# Design review: a nanobody against an AMP-activated protein kinase glycogen-binding domain-containing protein

The target is the AMP-activated protein kinase glycogen-binding domain-containing protein from Lentisphaerae bacterium RIFOXYB12_FULL_65_16, and the binder is a nanobody. Structures and binding outcomes alike were computed, not measured, so every binding effect described here is a prediction. Residues are numbered sequentially along each chain as shown.

Target sequence: MRVYVAGTFNDWDPRQIRLEETDGTGAYKATIELPRGRHEYKFVVNGVWHPDLNCPHWTPNAFGSLNSVVVV

Starting nanobody, the first current lead: QVQLVESGGGLVQAGGSLRLSCAASGRTLSNYSMGWFRQAPGKERESVAAIRGFEGSTHYADSVKGRFTISRDNSKNTVYLQMNSLKPEDTAVYYCAAAPGYGLSPNSELAYWGQGTQVTVSS

Predicted starting complex, target first:
Amino acid sequence: MRVYVAGTFNDWDPRQIRLEETDGTGAYKATIELPRGRHEYKFVVNGVWHPDLNCPHWTPNAFGSLNSVVVV
Amino acid sequence: QVQLVESGGGLVQAGGSLRLSCAASGRTLSNYSMGWFRQAPGKERESVAAIRGFEGSTHYADSVKGRFTISRDNSKNTVYLQMNSLKPEDTAVYYCAAAPGYGLSPNSELAYWGQGTQVTVSS
């Protein structure tokens, strides 16, 4: 399974920042340093875009879906 | 540097049609998503129609579905909005926008925005 994160911090490139499975049970993680500010993002799982369901903040986009929001 | 220039706005009677164009210059935006937003006086800017850069899928606001059609011509670096069956509530300044991926939203600071073109629909 290929899991990526894409957002304002990487021009929404779905193949740049890969998450790695850490425990073999389907949990995926990555650590990235973000500049201070507001960032919008999604996960890309096997090429399919999803919001981060564990993130409590979100904003609608122009495509009828949600972008997750983090402020650093 | 990218510039987006809208054209095709104007005054039209209810039930009429207009076609908006948005030409991008400065570089090729073929992998960018592009879309149209509108803002009427005293209201917040809202999404109208958008087309995804990679797969070309489209999305429309409920208020325009079946009446408006977004399309793009990558060879001309241009996106179009065909607006049919126009209503007075479609009156607004229409803005073209471009952003990578899912970066289009009504107030995106990271999107490229055009200057806007006025559409006025008289009853």

1. L104V and L110P in the binder: together, likely a far poorer binder than the current lead. Both positions are in CDR3. In the lead, the binder's Leu104 paired backbone to backbone with the target's Ala62 and rested its side chain on the target's Phe63, while Leu110 sat against the target's Thr8. With both changes the model settled on no trustworthy placement, so the new contacts cannot be read. Proline restricts the backbone and may have disturbed the loop, but the two changes were not separated. The starting design remained the current lead.

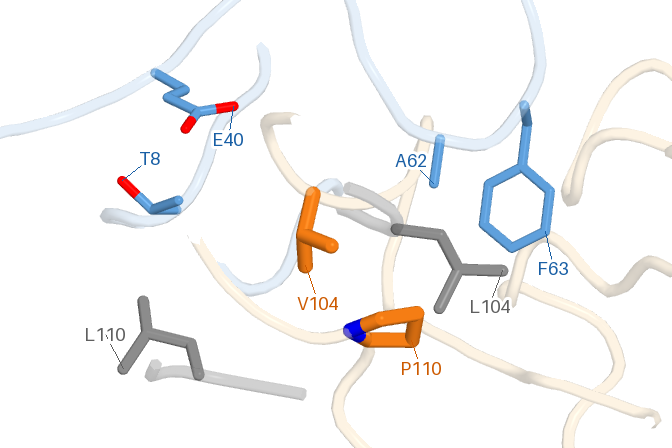
Close-up of L104V and L110P, with the old side chains in gray, the new ones in orange and the target's Thr8, Glu40, Ala62 and Phe63 in blue. These views use one predicted model apiece and draw its polar contacts as dashes; some don't hold up in repeat predictions, and the text doesn't count them.

2. The next design carried R52E alone, and against the current lead its predicted binding came out better. Position 52 is in CDR2, where the binder's Arg52 lay against the target's Phe63. Glu52 kept that contact, so the swap from positive to negative charge cost nothing visible there. The one recorded gain was nearby: the binder's Phe54 now reached the target's Trp49. That extra aromatic contact may have helped, though the contacts show no charged partner for Glu52 itself. R52E was carried forward.

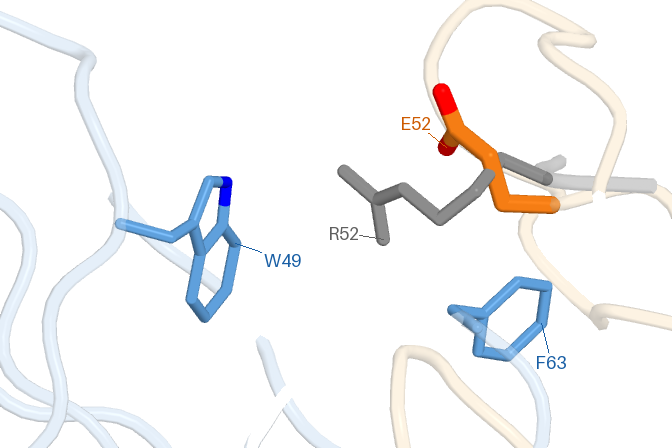
Close-up of R52E, with the target's Trp49 and Phe63.

3. Modelled in complex with the target, the design with Y102W, S105Q and L110T was seemingly a stronger binder than the current lead. All three changes are in CDR3. Trp102 kept every contact of Tyr102: the target's Trp12, Lys42, Trp49 and Phe63, plus a hydrogen bond from its own backbone to the target's Asn67. Ser105 had only grazed the target, whereas Gln105 formed hydrogen bonds with the target's Glu40 and Thr59. Thr110 lost the contact with the target's Thr8. The new polar contacts plausibly outweighed that loss, but the three effects were not separated here. All three changes were carried forward.

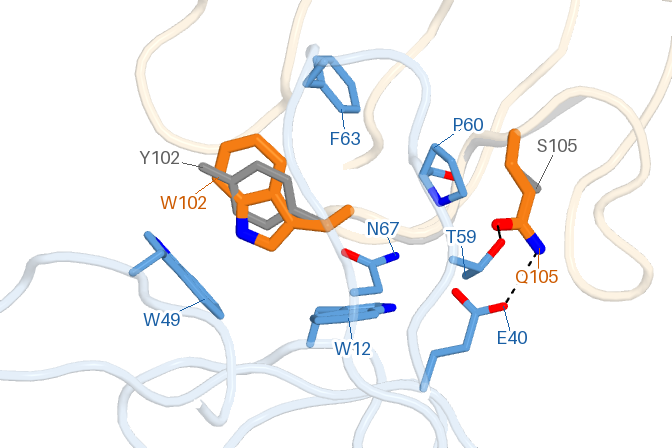
Close-up of Y102W, S105Q and L110T, with the target's Trp12, Glu40, Trp49, Thr59, Pro60, Phe63 and Asn67.

4. Introducing E52I and L104F into the binder sharply decreased its predicted affinity for the target. In the lead, Glu52 in CDR2 and Leu104 in CDR3 both touched the target's Phe63, and Leu104 also held the backbone pairing with the target's Ala62. The model could not place the new design reliably, so neither replacement's contacts are known. Phenylalanine is bulkier than leucine and may not have fitted beside Phe63, but the loss cannot be assigned to one change. The current lead stayed in place.

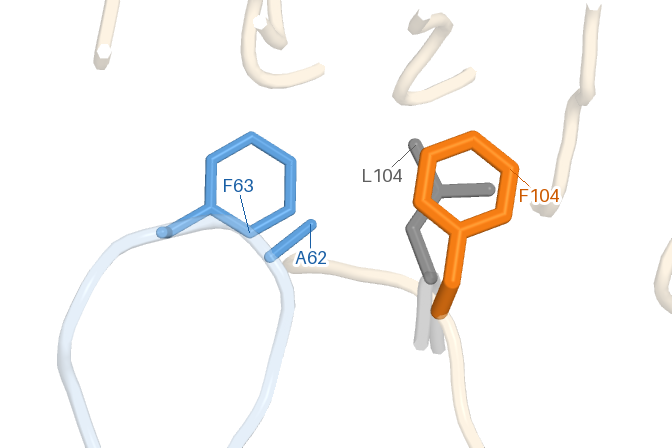
Close-up of L104F, laid onto the earlier design's pose, with the target's Ala62 and Phe63.

5. S33D, I51L and G101I in the binder, when compared with the current lead, produced much looser predicted binding. Ser33 in CDR1 lay against the target's Phe63, Ile51 in CDR2 only brushed that same residue, and Gly101 in CDR3 made light contact with the target's Trp12 and Phe63. No dependable arrangement emerged for the changed design. Isoleucine adds a side chain where glycine has none, which may have crowded the loop, yet any of the three changes could have contributed. None was kept.

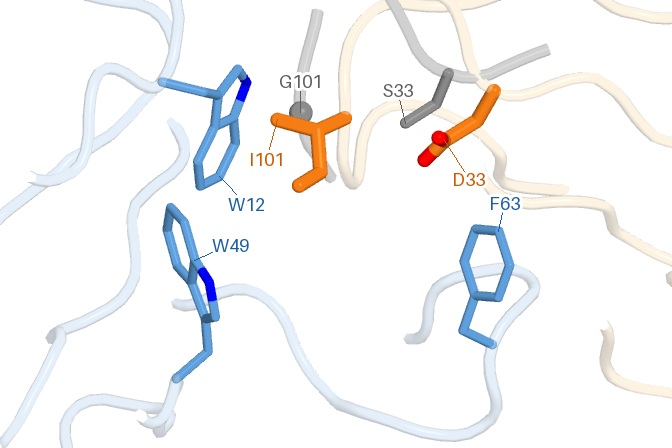
Close-up of G101I and S33D, with the target's Trp12, Trp49 and Phe63.

6. What A50W did to predicted binding, relative to the current lead, was reduce it severely. Position 50 is in CDR2, where the binder's small Ala50 sat directly against the target's Phe63. Here the change was made alone, so the drop belongs to it. The model gave no reliable pose, which leaves the fate of the tryptophan unknown. The likeliest reason is size: a large ring system replaced a single methyl group at a position already in contact with the target. Alanine was retained.

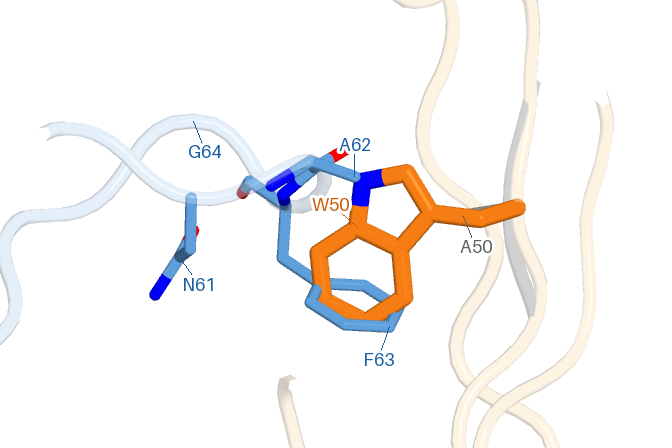
Close-up of A50W, laid onto the earlier design's pose, with the target's Asn61, Ala62, Phe63 and Gly64.

7. W102Y in the binder: likely a poorer binder than the current lead. This single change put the starting residue back at position 102 in CDR3. Tyr102 touched the same target residues as Trp102, namely Trp12, Lys42, Trp49 and Phe63, and kept the backbone hydrogen bond to the target's Asn67. The binder's Ala50 even gained contact with the target's Ala62. The list of contacts therefore does not explain the drop, though tryptophan's larger aromatic surface may suit this aromatic patch better. Trp102 stayed in the lead.

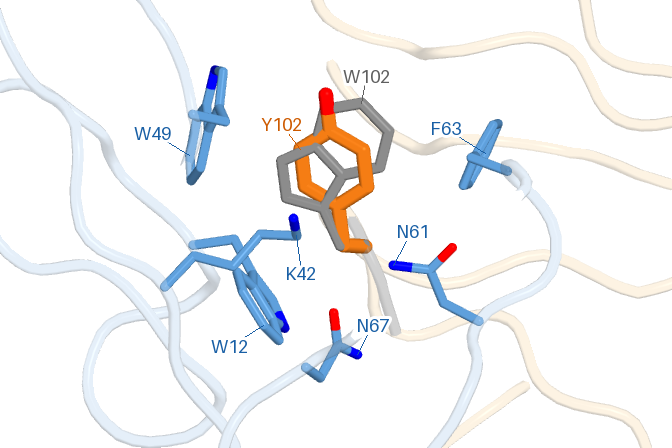
Close-up of W102Y, with the target's Trp12, Lys42, Trp49, Asn61, Phe63 and Asn67.

8. Another design combined E52W, H59M and L104F, and against the current lead its predicted binding came out far worse. Glu52 and His59, both in CDR2, touched the target's Phe63, with His59 also reaching the target's Gly64. Leu104 in CDR3 contributed its side chain to Phe63 and its backbone to the target's Ala62. The modelled complex was too uncertain to show what replaced these contacts. Two of the three changes brought in larger aromatic rings around Phe63, so crowding is a reasonable suspicion, but no single change can be blamed. The lead was unchanged.

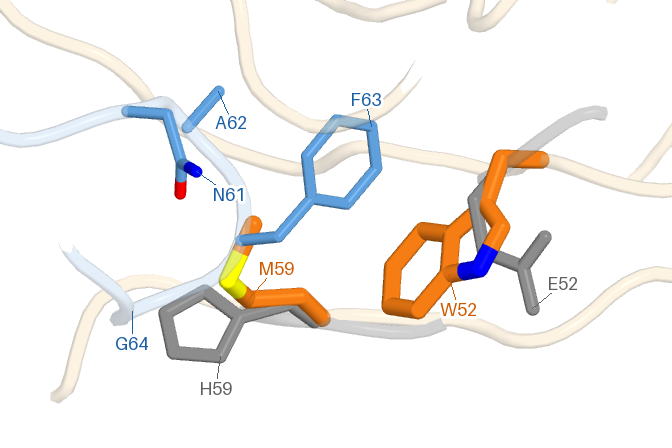
Close-up of H59M and E52W, laid onto the earlier design's pose, with the target's Asn61, Ala62, Phe63 and Gly64.

9. Modelled in complex with the target, the design with F54T and P100W was seemingly a much weaker binder than the current lead. In CDR2, Phe54 had covered the target's Pro14 and Trp49; Thr54 held no lasting contact with the target. In CDR3, Trp100 still met the target's Asp11, as Pro100 had, and the binder's Ala50 gained the target's Ala62. Losing Phe54's aromatic side chain is the clearest deficit, although P100W may also have done harm. Both changes were dropped.

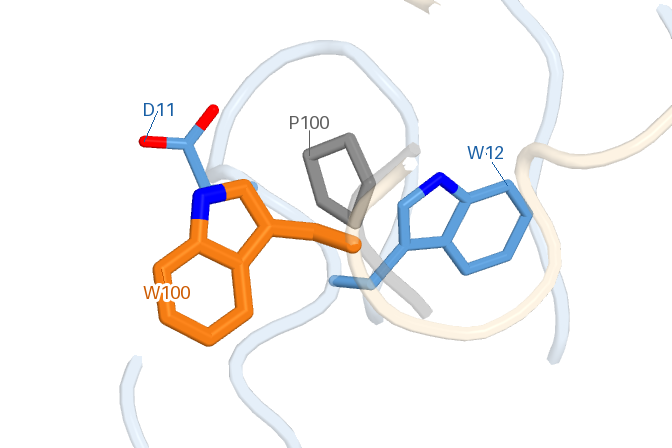
Close-up of P100W, with the target's Asp11 and Trp12.

10. Introducing S33P, P100D and Q105S into the binder greatly decreased its predicted affinity for the target. Before the changes, Ser33 in CDR1 touched the target's Phe63, Pro100 in CDR3 touched the target's Asp11, and Gln105, also in CDR3, had hydrogen bonds with the target's Glu40 and Thr59. The altered binder had no well-defined modelled position. Asp100 would bring a negative charge towards the negatively charged Asp11, a likely source of repulsion, but the shares of the three changes remain unknown. The lead carried on as before.

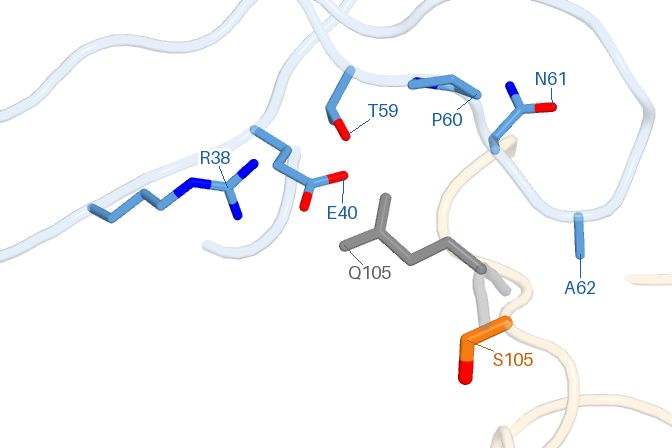
Close-up of Q105S, with the target's Arg38, Glu40, Thr59, Pro60, Asn61 and Ala62.

11. S33E and L104A in the binder, when compared with the current lead, produced far looser predicted binding. Ser33 in CDR1 and Leu104 in CDR3 both faced the target's Phe63, and Leu104 also shared a backbone hydrogen bond with the target's Ala62. The model offered no pose firm enough to read. Alanine is much smaller than leucine and would offer Phe63 less nonpolar surface, which may be part of the reason, but S33E was changed at the same time. Ser33 and Leu104 were both retained.

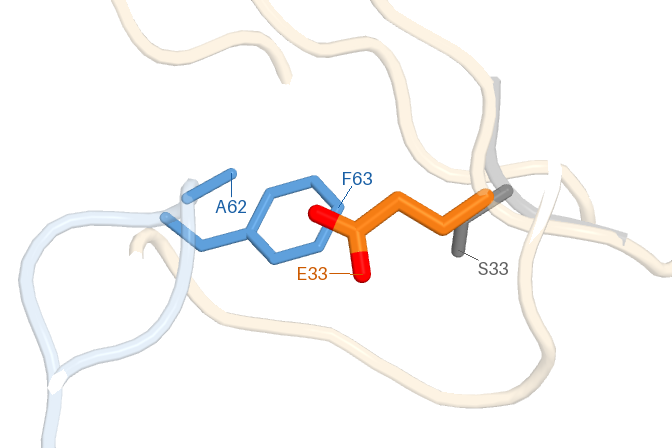
Close-up of S33E, laid onto the earlier design's pose, with the target's Ala62 and Phe63.

12. What G103L and Q105R did to predicted binding, relative to the current lead, was improve it. Both positions are in CDR3. Gly103 had merely grazed the target's Trp12, while Leu103 settled against the target's Thr8, Trp12 and Glu40. Arg105 exchanged Gln105's hydrogen bonds with Glu40 and Thr59 for a salt bridge with Glu40 and a side-chain hydrogen bond to the backbone of the target's Pro60. Phe54 gained Trp12, while the binder's Ser47 and Pro100 lost Ala62 and Asp11. Opposite charges at Arg105 and Glu40 offer a sensible reason, though Leu103 may have contributed too. Both changes were carried forward.

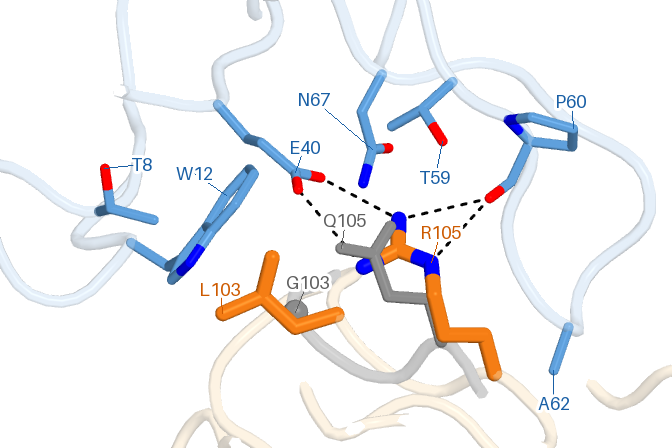
Close-up of Q105R and G103L, with the target's Thr8, Trp12, Glu40, Thr59, Pro60, Ala62 and Asn67.

13. S33P and I51L in the binder: together, likely a poorer binder than the current lead. Pro33 in CDR1 still rested on the target's Phe63, and Leu51 in CDR2 touched it as lightly as Ile51 had. The recorded differences lay elsewhere: the binder's Phe54 lost the target's Trp12, while Ala50 gained the target's Ala62. Less aromatic contact at Phe54 may account for the drop, but the contacts do not show which change caused it. Ser33 and Ile51 were kept.

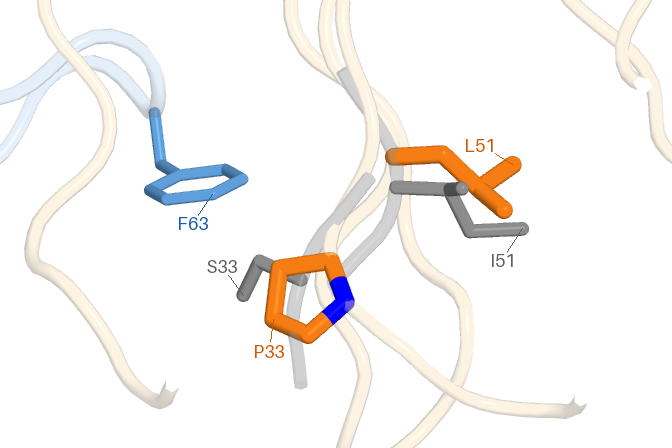
Close-up of S33P and I51L, with the target's Phe63.

14. The following design carried L104Y alone, and against the current lead its predicted binding came out far worse. Leu104 in CDR3 had been pairing its backbone with the target's Ala62 and pressing its side chain onto the target's Phe63. Once tyrosine took its place, the model no longer gave a convincing complex. As the only change, L104Y accounts for the loss. Tyrosine is larger than leucine and carries a polar hydroxyl, so it probably suits this nonpolar spot less well. Leu104 remained in the lead.

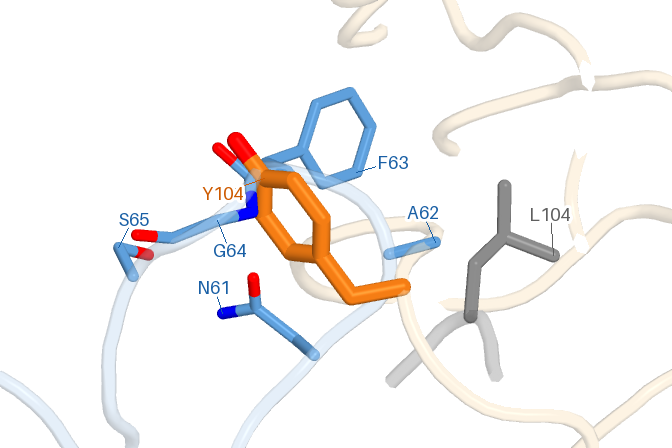
Close-up of L104Y, laid onto the earlier design's pose, with the target's Asn61, Ala62, Phe63, Gly64 and Ser65.

15. Modelled in complex with the target, the design with N31M, G101S and L104V was seemingly a far weaker binder than the current lead. Asn31 in CDR1 had skimmed the target's Asp11, Trp12, Asp13 and Pro14, and Gly101 in CDR3 had lightly met Trp12. Leu104 held its usual places on Ala62 and Phe63. The new complex could not be modelled with confidence. Valine's shorter side chain may have covered Phe63 less well, but the other two changes cannot be excluded. None of the three was adopted.

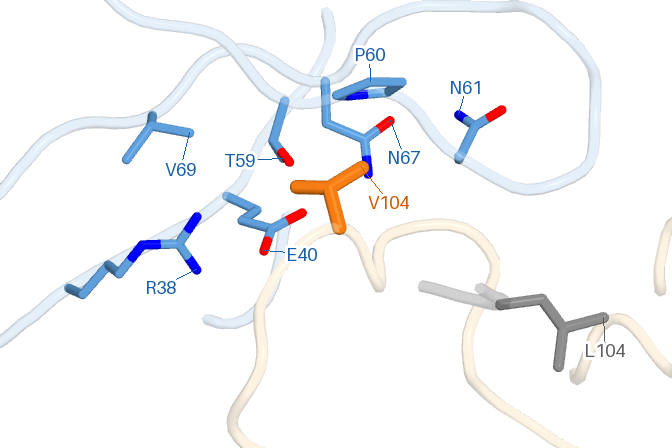
Close-up of L104V, laid onto the earlier design's pose, with the target's Arg38, Glu40, Thr59, Pro60, Asn61, Asn67 and Val69.

16. Introducing S33N and L103F into the binder strongly decreased its predicted affinity for the target. Ser33 in CDR1 had been in contact with the target's Phe63, and Leu103 in CDR3 had lain across the target's Thr8, Trp12 and Glu40. Where the replacements would sit is unclear, because the model reached no stable answer. Both are larger than the residues they replaced, so poor fit is possible, but the pair was tested only together. The lead kept Ser33 and Leu103.

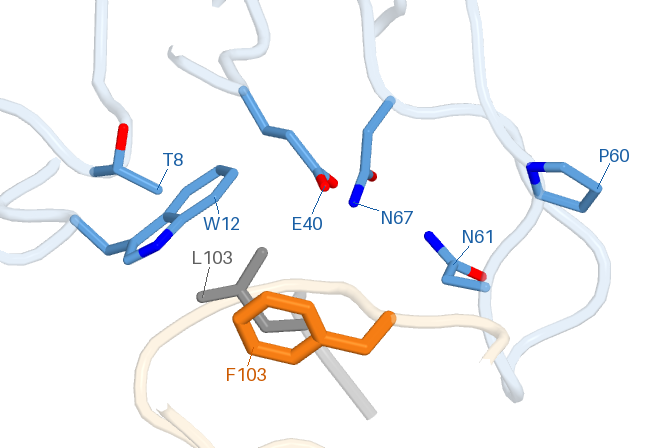
Close-up of L103F, laid onto the earlier design's pose, with the target's Thr8, Trp12, Glu40, Pro60, Asn61 and Asn67.

17. L103H, L104T and R105H in the binder, when compared with the current lead, produced much looser predicted binding. These three neighbours in CDR3 had supplied nonpolar contact with the target's Thr8 and Trp12, backbone pairing with Ala62, cover for Phe63, and a salt bridge to Glu40. No reliable pose showed what survived. The changes replaced two leucines with more polar residues and arginine with histidine, which is usually less positively charged, so both kinds of contact were probably weakened. Their separate costs are unknown, and the lead stood.

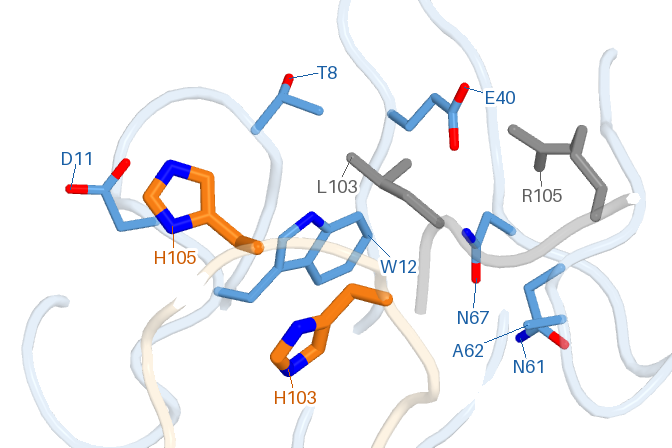
Close-up of L103H and R105H, with the target's Thr8, Asp11, Trp12, Glu40, Asn61, Ala62 and Asn67.

18. What S33T and F54S did to predicted binding, relative to the current lead, was reduce it severely. Thr33 in CDR1 still touched the target's Phe63. In CDR2, however, Phe54 had covered the target's Trp12, Pro14 and Trp49, and Ser54 kept only Pro14. The binder's His59 also lost contact with the target's Gly64. Serine's small, polar side chain cannot replace the aromatic surface of phenylalanine, which probably explains much of the drop, though S33T was not tested separately. Neither change was kept.

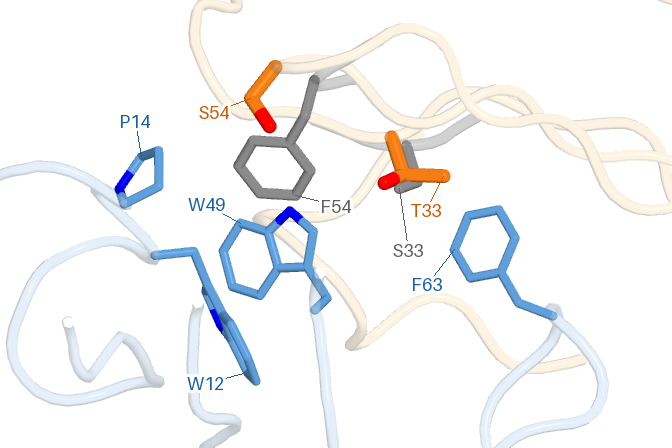
Close-up of F54S and S33T, with the target's Trp12, Pro14, Trp49 and Phe63.

The overall best was therefore the lead set by design 12. It differs from the starting nanobody by R52E, Y102W, G103L, S105R and L110T, and is predicted to bind far better than that starting point.

Final design: QVQLVESGGGLVQAGGSLRLSCAASGRTLSNYSMGWFRQAPGKERESVAAIEGFEGSTHYADSVKGRFTISRDNSKNTVYLQMNSLKPEDTAVYYCAAAPGWLLRPNSETAYWGQGTQVTVSS

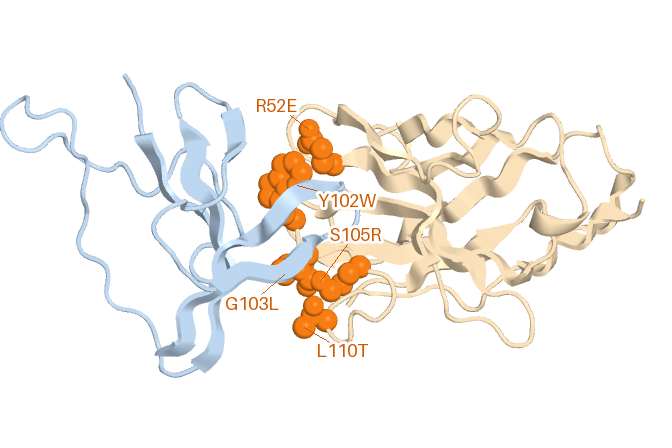
The whole final complex, with the target in pale blue, the binder in pale orange and the side chains that differ from the start as orange spheres.

What this target wants, as far as the predictions go, is a binder that covers its aromatic and nonpolar surface closely and answers the charge on Glu40. The clearest requirement is Leu at 104, against the target's Ala62 and Phe63: Tyr failed there on its own, and Val, Phe, Ala and Thr all failed in combinations. Position 50 favors small Ala; Trp there was heavily penalized. At 102, a large aromatic residue is needed, with Trp favored over Tyr. Position 52 favored Glu over Arg, while Ile and Trp appeared only in failed combinations.

Other lessons are less certain. Phe54 appears valuable for covering Trp12, Pro14 and Trp49, since both designs that replaced it with a small polar residue lost contacts and fared far worse. Leu103 and Arg105 look like a productive pair, one nonpolar and one positively charged, but they arrived together. Ser33 is best left alone: Asp, Pro, Glu, Asn and Thr never accompanied an improvement, though each came with another change. Changes at Gly101 also deserve caution for the same reason. For the next design, the predictions favor keeping this core and avoiding extra bulk near Phe63, polar replacements for Phe54 or Leu104, and loss of the positive charge facing Glu40.